YabP, a sporulation protein from Clostridia, poses a problem of mixed chemistry: its nonpolar side chains are interspersed with many lysines and glutamates. A binder has to exclude water from part of such a surface without burying a charge that has no partner. The binder here is a 125-residue nanobody, with each chain numbered sequentially and not by an antibody scheme.

Target sequence: MVEKEHSVLVERREKLTIKGGVLKVHSFDDSKIILETKLGFMELSGEDIHIEELNLEEGDLSAKGRFDGLKYLEERSLKEKGKGILSKILK

Starting nanobody: EVQLVESGGGLVQAGGSLRLFCAASGFIYMTLLSAWLRQAPGKRREWVAYIMNSGTTDYADSVRDRFTISRDNAKNTVSLQMNSLKPEDTAIYFCAAAFLERDSSTGYFIPTVHWGQGTQVTVSS

Backbone model:
Amino acid sequence: MVEKEHSVLVERREKLTIKGGVLKVHSFDDSKIILETKLGFMELSGEDIHIEELNLEEGDLSAKGRFDGLKYLEERSLKEKGKGILSKILK
Amino acid sequence: EVQLVESGGGLVQAGGSLRLFCAASGFIYMTLLSAWLRQAPGKRREWVAYIMNSGTTDYADSVRDRFTISRDNAKNTVSLQMNSLKPEDTAIYFCAAAFLERDSSTGYFIPTVHWGQGTQVTVSS
């Protein structure tokens, strides 16, 4: 049973809204957000990306920036994408 | 204000085991990543292990299969189980974490890195 749909709306390539299904923020910087969703891991890419609102009870997220793309990821690629946060810690 | 505090360090003989703990205090909106790093005398600080919010882990080659990072969300702690310790593992061990925090000036969420003070691990032969 699905209580809430998972949908993504992108407006003017500048605002992205996800309704339902967001479980966790996996990694985040100003060019990329990796999210864990109930339909898999999701990459949002672009420039000057900011998370405006996040409601994990509803599974909702809104972000602003200049979006270049969004895609759902296979689990294998997550190891490569997770190391970016580690480099911030090491620097 | 979030603070990280390490514990569990000490002196142990080669071949022995030790478990380090890192406790986080204060309000945590979301943990993005937790990590253990170490710094031996005269050497640069190096990463040892990390655990992502998703549960994904990875280890430096020098400790793979000997060290295990784990997280207890109920206690807001991250631990490092260190087995088969060698004199080369002697170092100050630091925990670090990236948390998602709301920036009061912009209202946006940003990742913020916090560090503990470190705990000494000494492995004697």
């Amino acid at each position: 049973m699905v209580e809430k749909e998972h949908s993504v709306l992108v407006e003017r390539r500048e605002k992205l809204t996800i309704k339902g299904g967001v479980l966790k923020v996996h990694s985040f910087d100003d060019s990329k957000i990796i999210l864990e969703t109930k339909l898999g891991f999701m990459e949002l890419s672009g420039e000057d990306i900011h998370i405006e609102e996040l409601n994990l009870e509803e599974g909702d997220l809104s972000a602003k920036g200049r979006f270049d793309g969004l895609k759902y990821l296979e689990e294998r690629s997550l190891k490569e994408k997770g190391k970016g946060i580690l480099s911030k810690i090491l620097k | 204000e979030v603070q990280l505090v390490e514990s569990g360090g000490g002196l142990v003989q080669a071949g022995g085991s030790l478990r380090l703990f890192c406790a986080a205090s204060g309000f945590i909106y979301m943990t993005l990543l937790s990590a253990w790093l170490r710094q031996a005398p005269g050497k640069r600080r190096e990463w040892v292990a990390y655990i992502m919010n998703s549960g994904t882990t990875d280890y430096a080659d020098s400790v793979r299969d000997r060290f295990t990072i784990s997280r207890d969300n109920a206690k807001n702690t991250v631990s490092l189980q260190m087995n088969s310790l060698k004199p080369e593992d002697t170092a100050i061990y630091f925990c670090a974490a990236a948390f998602l925090e709301r920036d009061s000036s912009t209202g946006y969420f940003i990742p913020t890195v916090h560090w503990g003070q470190g705990t000494q691990v000494t492995v004697s032969s």

All structures and outcomes here come from computation, not experiment. Each candidate is made from the best design so far, called the parent, and compared with it. The first parent has no reliable placement on YabP, so its contacts are unknown.

## Candidate 1: Y29I+D58A

An aromatic ring in CDR1 becomes a branched aliphatic group, and CDR2 loses a carboxylate. In this variant, the predicted bond with the target is about as strong as in the parent, which is retained. The pose stays uncertain, so neither new residue can be assigned a partner.

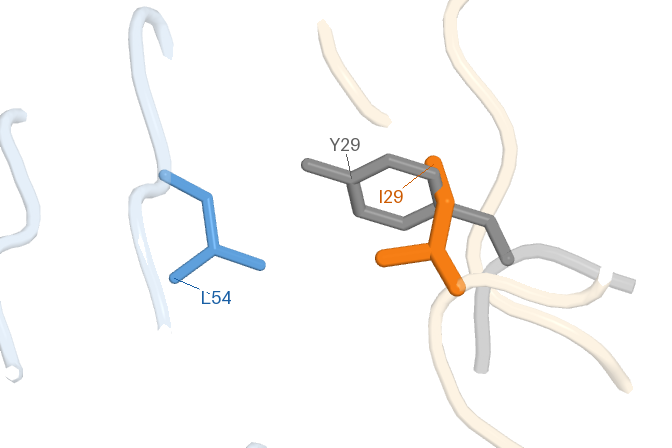
Y29I beside target L54, with the old side chain in gray, the new one in orange and the target in blue. These views use one predicted model apiece and draw its polar contacts as dashes; some don't hold up in repeat predictions, and the text doesn't count them.

## Candidate 2: M52Y+Y108Q

A flexible CDR2 methionine becomes a rigid aromatic, while a CDR3 tyrosine becomes a polar amide. Predicted affinity after M52Y+Y108Q is reduced, and the pair is dropped. Added bulk at 52 or the missing ring at 108 could be responsible, but there are no dependable contacts to decide between them.

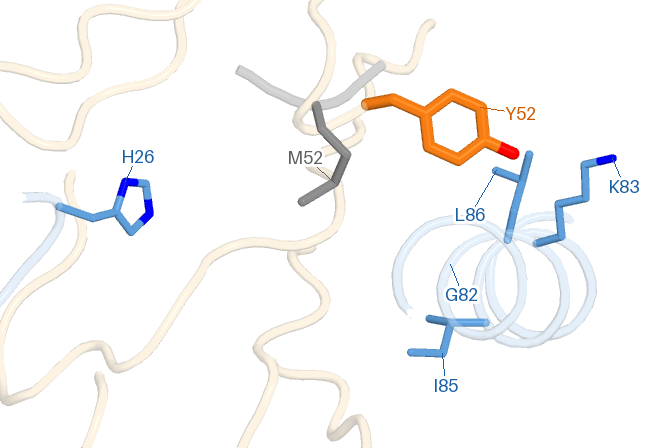
M52Y with target H26, G82, K83, I85 and L86.

## Candidate 3: M30E

This mutation puts a negative charge in place of a nonpolar CDR1 side chain. The binder bearing M30E is expected to stick about as well as the parent, and it is not adopted. With the glutamate's surroundings unresolved, the tolerance goes unexplained.

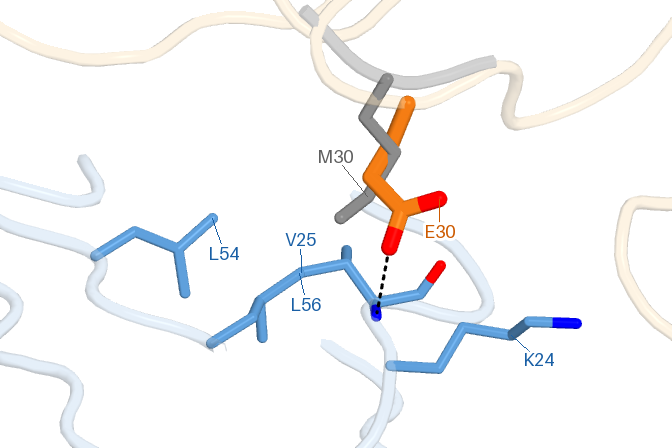
M30E with target K24, V25, L54 and L56.

## Candidate 4: L100M

In CDR3, a branched leucine gives way to the longer, more flexible methionine. Modelled engagement of the target is essentially unchanged, so the parent stays. This variant can be placed, however, and its M100 rests against target V25, F28 and L54. That patch is nonpolar and plausibly accepts either hydrophobic side chain.

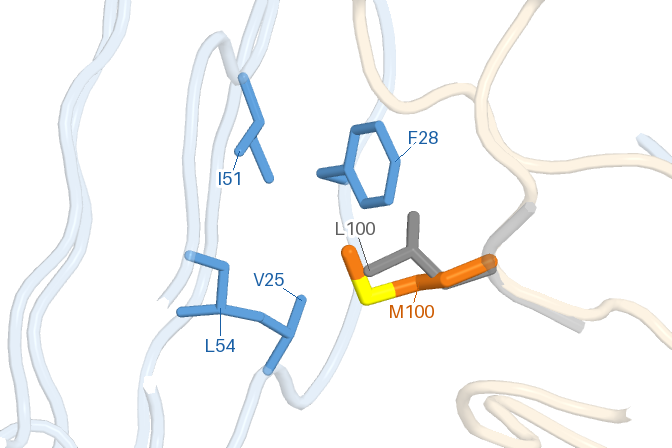
L100M with target V25, F28, I51 and L54.

## Candidate 5: G107A

A methyl group is added to a CDR3 glycine, narrowing the backbone's freedom. As a result, predicted affinity is neither gained nor lost, and G107 stays. No trustworthy pose emerges, though the tie suggests that glycine's flexibility is not essential here.

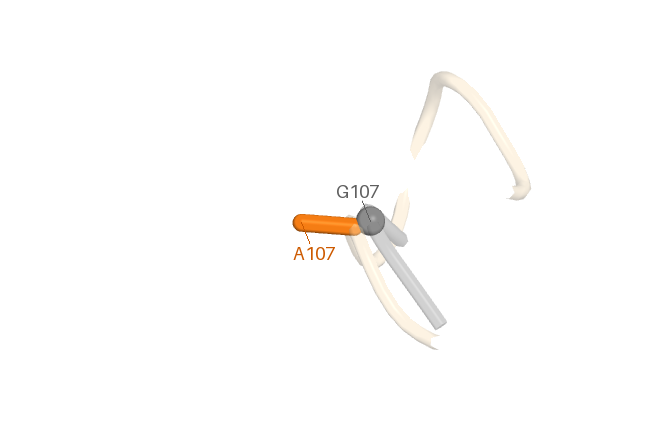
G107A, with no target residue near enough to be drawn.

## Candidate 6: L32K+S54H

A CDR1 leucine becomes a charged lysine, and a small CDR2 serine becomes a histidine. The computed bond with the target is weaker than in the parent, and both mutations are discarded. Contacts cannot be assigned. Lysine is costly to bury and histidine needs more room than serine, so either might account for the loss.

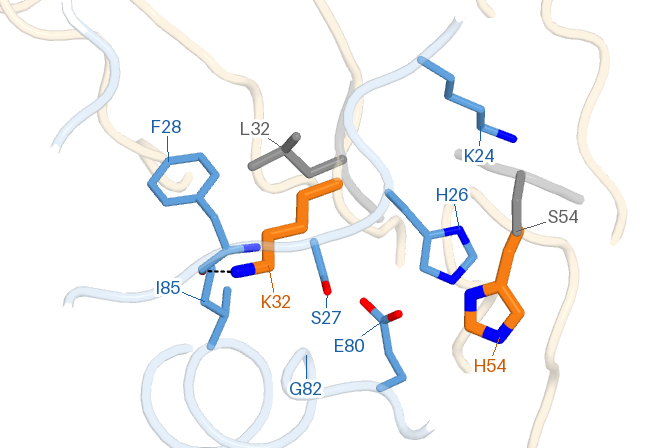
L32K+S54H with target residues including K24, H26, F28 and I85.

## Candidate 7: Y29H+G107K

The CDR1 tyrosine becomes a smaller, more polar ring, and the CDR3 glycine gains a long cationic side chain. Predicted affinity after Y29H+G107K is about the same, leaving the parent in place. The pose is again uncertain, but both positions have now taken dissimilar replacements, which suggests that this parent depends little on them.

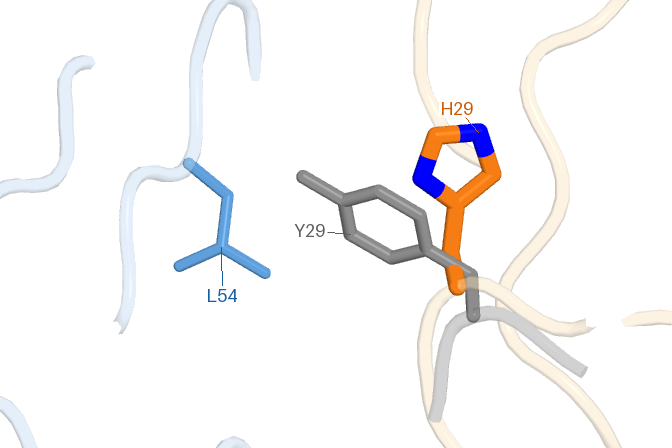
Y29H with target L54.

## Candidate 8: D58S+L100R

CDR2 loses an acid and CDR3 trades leucine for arginine, both making the binder more positive. The binder bearing them is predicted to stick worse than the parent and is set aside. It has no reliable pose. Arginine is the likelier cause, since candidate 1 tolerates losing D58 and candidate 4 places position 100 on a nonpolar patch, but its effect is not isolated.

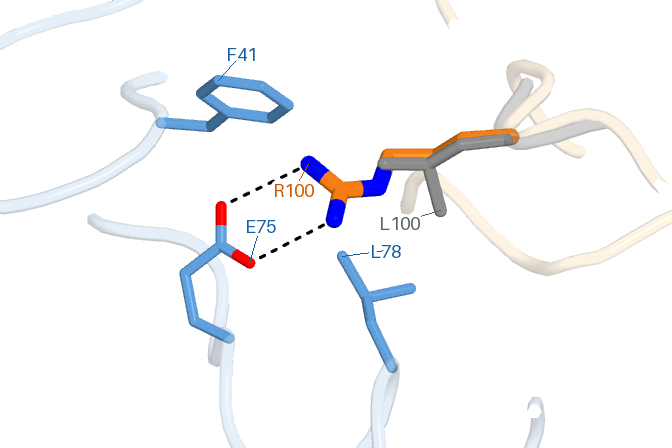
L100R with target F41, E75 and L78, the old binder superimposed on the new pose.

## Candidate 9: M30I

The CDR1 methionine becomes isoleucine, still nonpolar but shorter and branched. Computed engagement holds roughly level, and the mutation is not kept. No contacts can be trusted, but ties for both glutamate and isoleucine suggest a permissive position.

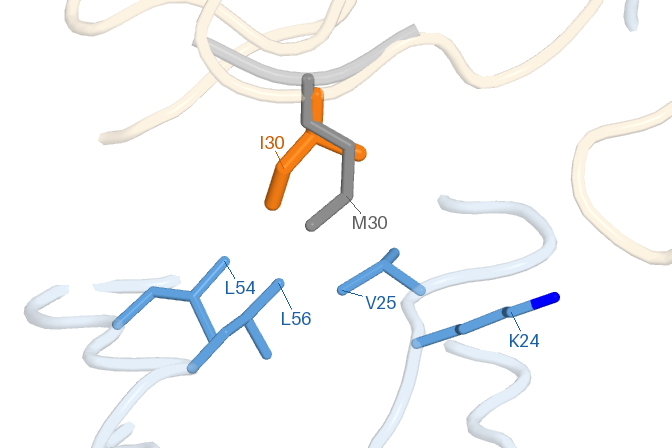
M30I with target K24, V25, L54 and L56.

## Candidate 10: L33M

A CDR1 leucine is exchanged for a methionine of similar volume. L33M brings no clear gain or loss in predicted affinity, so leucine remains. The placement is unsettled, and the swap may simply be too conservative to matter.

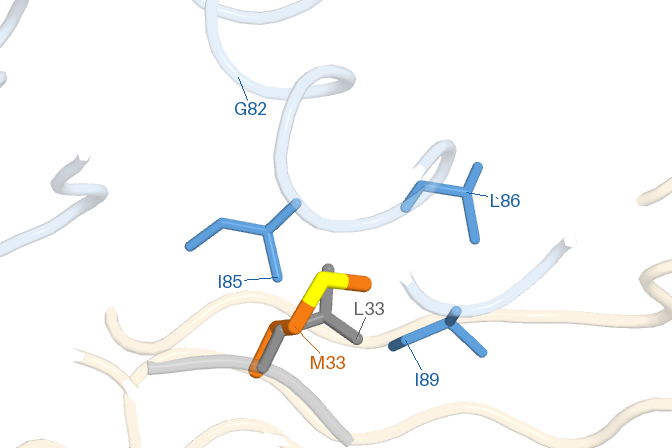
L33M with target G82, I85, L86 and I89.

## Candidate 11: M30E+M52Q

Two methionines, in CDR1 and CDR2, become polar residues of similar length. The modelled bond with the target is about as strong as in the parent, which stands. Here a pose does emerge: binder E30 hydrogen-bonds to the backbone of target V25, while binder Q52 lies against target H26 and hydrogen-bonds to it. These bonds may only repay the cost of stripping water from the polar groups.

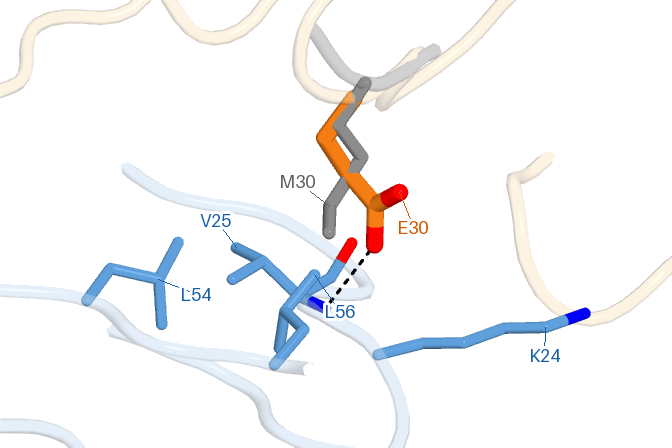
M30E with target K24, V25, L54 and L56.

## Candidate 12: L100R+I110W

Two aliphatic CDR3 residues are replaced, one by a cation and one by a bulky indole. Expected affinity after L100R+I110W is reduced, and neither is carried forward. The contacts are indeterminate. Both candidates containing R100 fall behind, which adds to the suspicion that charge is unwelcome there, although tryptophan may contribute.

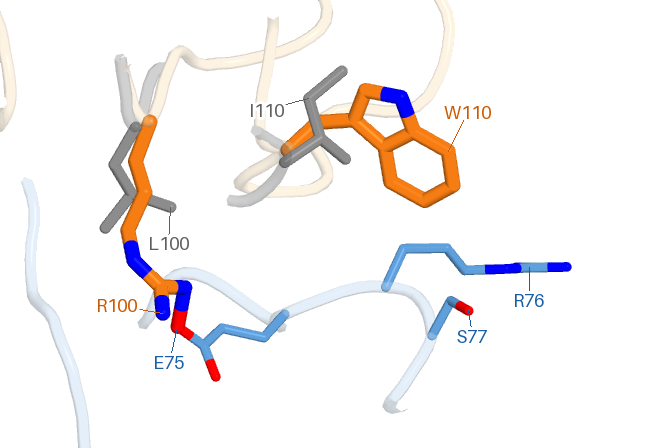
L100R+I110W with target E75, R76 and S77, the old binder overlaid on the new pose.

## Candidate 13: M30E+Y108I

The CDR1 glutamate returns, paired with isoleucine in place of a CDR3 tyrosine. This binder is predicted to stick about as well as the parent and does not replace it. Its pose is unresolved, but since M30E alone is neutral, the ring at 108 appears dispensable in this background.

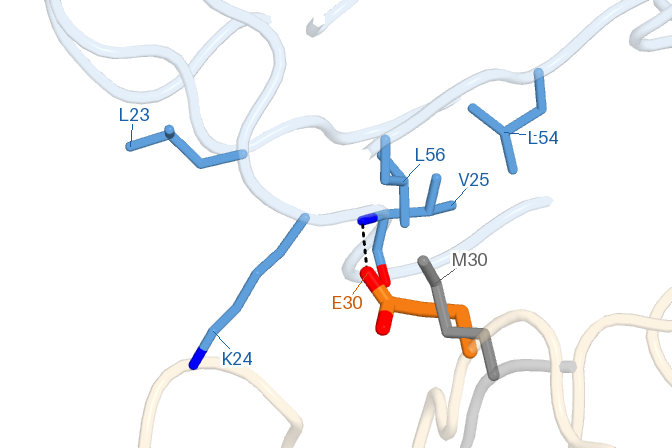
M30E with target L23, K24, V25, L54 and L56.

## Candidate 14: N53A+S54Q

In CDR2, one position loses an amide and its neighbor gains one. Predicted engagement persists at about the parent's level, and the pair is not taken up. Without a credible pose, two harmless changes cannot be told from two that cancel.

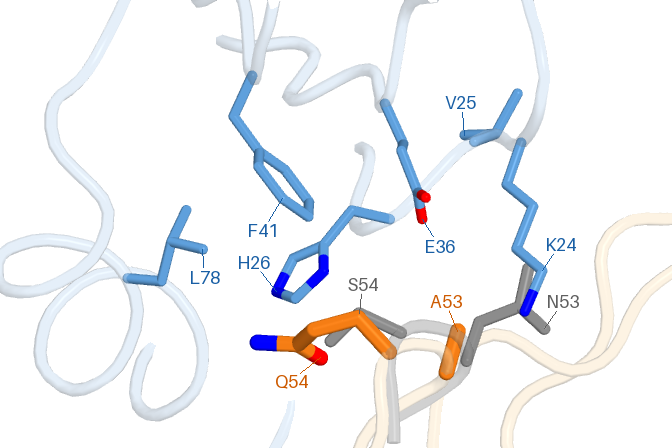
N53A+S54Q with target K24, V25, H26, E36, F41 and L78.

## Candidate 15: T56W+P111Y

Large aromatics replace a CDR2 threonine and a CDR3 proline, neither of which has known partners. As a result of T56W+P111Y, a great deal of predicted affinity is gained, and this variant becomes the parent.

The complex now has a defined pose. Binder W56 leans on target K79, and binder Y111 packs against target F28, I85 and K88, spanning a strand and a helix. Aromatic rings suit both nonpolar side chains and the hydrocarbon stems of lysines, so added burial is a likely reason. Removing proline may also let CDR3 settle differently. Neither mutation is tested alone, so the gain belongs to the pair.

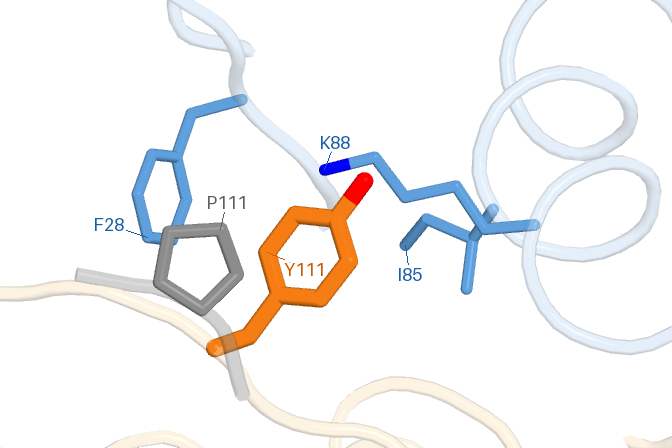
P111Y with target F28, I85 and K88.

## Candidate 16: S54D

In the new parent, CDR2 residue S54 touches target F41, and the mutation swaps its hydroxyl for a carboxylate. In the S54D variant, the predicted bond with the target is far weaker, so serine stays.

Binder D54 meets target H26 and forms a salt bridge with K81, but it also sits near the like charge of target E36. Elsewhere, binder Y50 gains contact with target G82, while binder M30 and L32 lose target K24 and F28, respectively, and binder R102 loses its hydrogen bond to the backbone of target E52. Repulsion and the accompanying rearrangement probably cost more than the salt bridge returns.

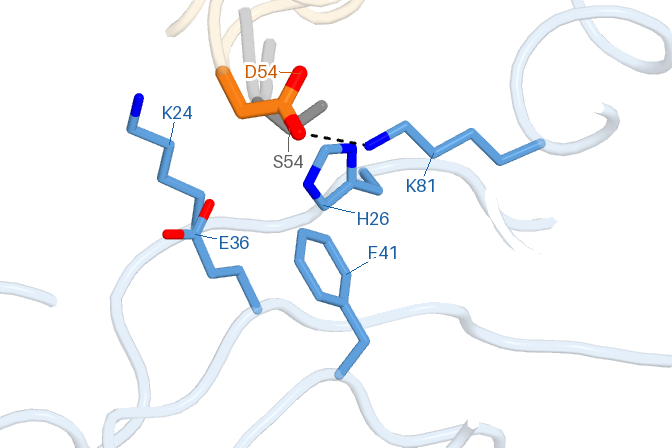
S54D with target K24, H26, E36, F41 and K81.

## Candidate 17: L100V+Y111V

Both CDR3 residues touch target F28 in the parent, and Y111 also reaches target I85 and K88. Each is shortened to valine. Computed affinity after L100V+Y111V is sharply reduced, and the parent is kept.

Both valines still touch F28, but V111 no longer reaches the helix. Binder M30 and N53 lose their packing against target K24, and binder S54 leaves target F41. New contacts from binder Y29 to target L54 and binder Y50 to target G82 do not compensate. Valine seems too short to fill this region, though the loss cannot be divided between the mutations.

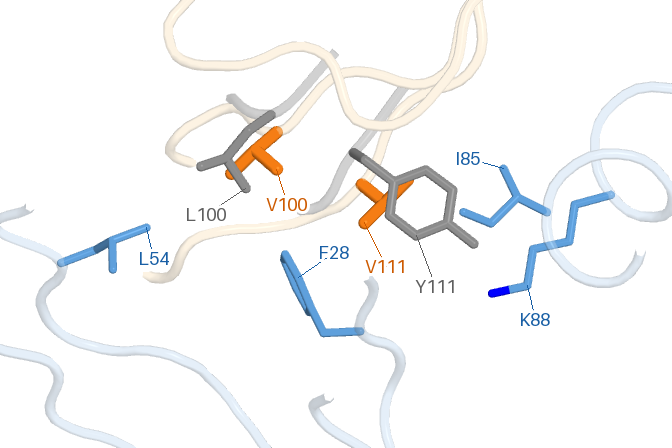
L100V+Y111V with target F28, L54, I85 and K88.

## Candidate 18: M52T+V113I

Binder M52 in CDR2 contacts target H26 and G82, and binder V113 in CDR3 contacts target I89. The first shrinks and the second grows by one carbon. The binder bearing both is predicted to stick better than the parent and takes its place.

T52 keeps H26 but gives up G82, while I113 stays on I89. No new partner explains the gain. Isoleucine may fit I89 more snugly, or threonine may ease crowding near H26, and the two effects are not separated.

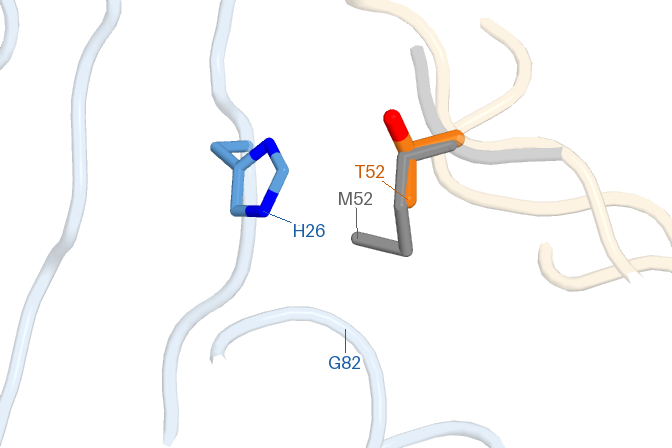
M52T with target H26 and G82.

## Candidate 19: N53I

Binder N53 in CDR2 packs against target K24, hydrogen-bonds to it through the backbone, and also bonds to the backbone of target V25. Isoleucine replaces its amide with hydrocarbon. Modelled engagement by the N53I variant intensifies, and the mutation is kept.

I53 lies against target K24 and H26 without those hydrogen bonds. Binder Y50 gains a hydrogen bond to the backbone of target K81, binder W56 shifts from target K79 to K81, and binder Y108 reaches target K64. Binder S54 leaves target F41, and binder R71 is no longer close to the like charge of target K24. Nonpolar packing and this resettling probably outweigh the lost bonds. Alanine in candidate 14 may be too small to do the same, although it has a different parent and a companion mutation.

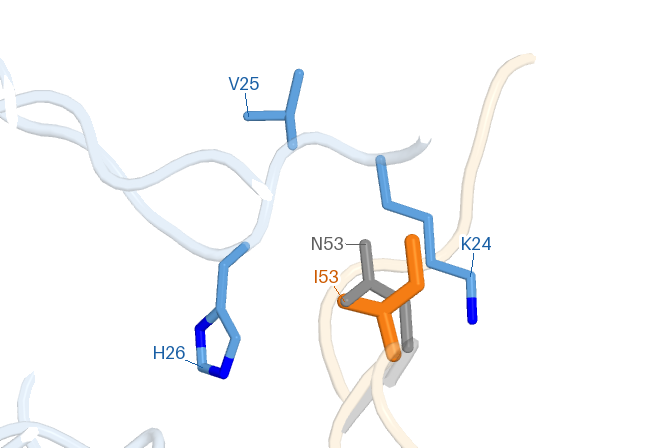
N53I with target K24, V25 and H26.

## The resulting design

The best design overall is candidate 19, which carries M52T+N53I+T56W+P111Y+V113I. Its predicted binding is far better than that of the starting nanobody, with moderate confidence in the modelled interface.

Final sequence: EVQLVESGGGLVQAGGSLRLFCAASGFIYMTLLSAWLRQAPGKRREWVAYITISGWTDYADSVRDRFTISRDNAKNTVSLQMNSLKPEDTAIYFCAAAFLERDSSTGYFIYTIHWGQGTQVTVSS

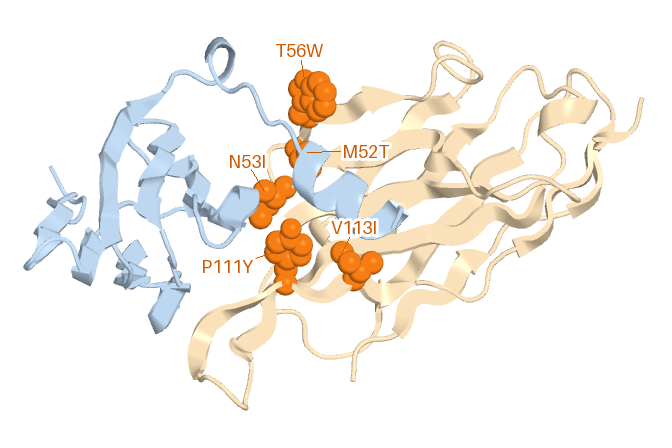
The whole final complex, with YabP in pale blue, the nanobody in pale orange and side chains that differ from the start as orange spheres.

## What YabP asks of a binder

The predictions favor broad nonpolar coverage of target V25 and F28 and of the helix bearing I85, L86, I89 and L90. Binder L32, L100 and Y111 gather on F28, with L32 and Y111 also reaching I85. Leucine or methionine suits position 100, and a large aromatic appears to suit 111. Binder L37, A96, I113 and W115 surround target I89, while binder L33, W47 and Y50 cover more of the helix. Framework residues thus share the interface, although no mutation tests them.

In CDR2, the favored combination is a compact threonine at 52, an isoleucine at 53 against target K24 and H26, and a tryptophan at 56 along target K81. Only the isoleucine's benefit is shown alone. CDR3 supplies polar contacts: binder R102 forms a salt bridge with target E53, binder Y108 hydrogen-bonds to target K64, and binder F109 pairs backbone to backbone with target I51. Binder positions 29, 30 and 107 look tolerant, at least in the starting background.

The clearest thing to avoid is aspartate at binder position 54, near target E36. Paired mutations also argue, less directly, against arginine at 100, against shrinking 100 and 111 together, and against L32K+S54H and M52Y+Y108Q. Overall, the predictions favor hydrophobic side chains large enough to span strand and helix, with charges placed only where the neighboring target charges suit them.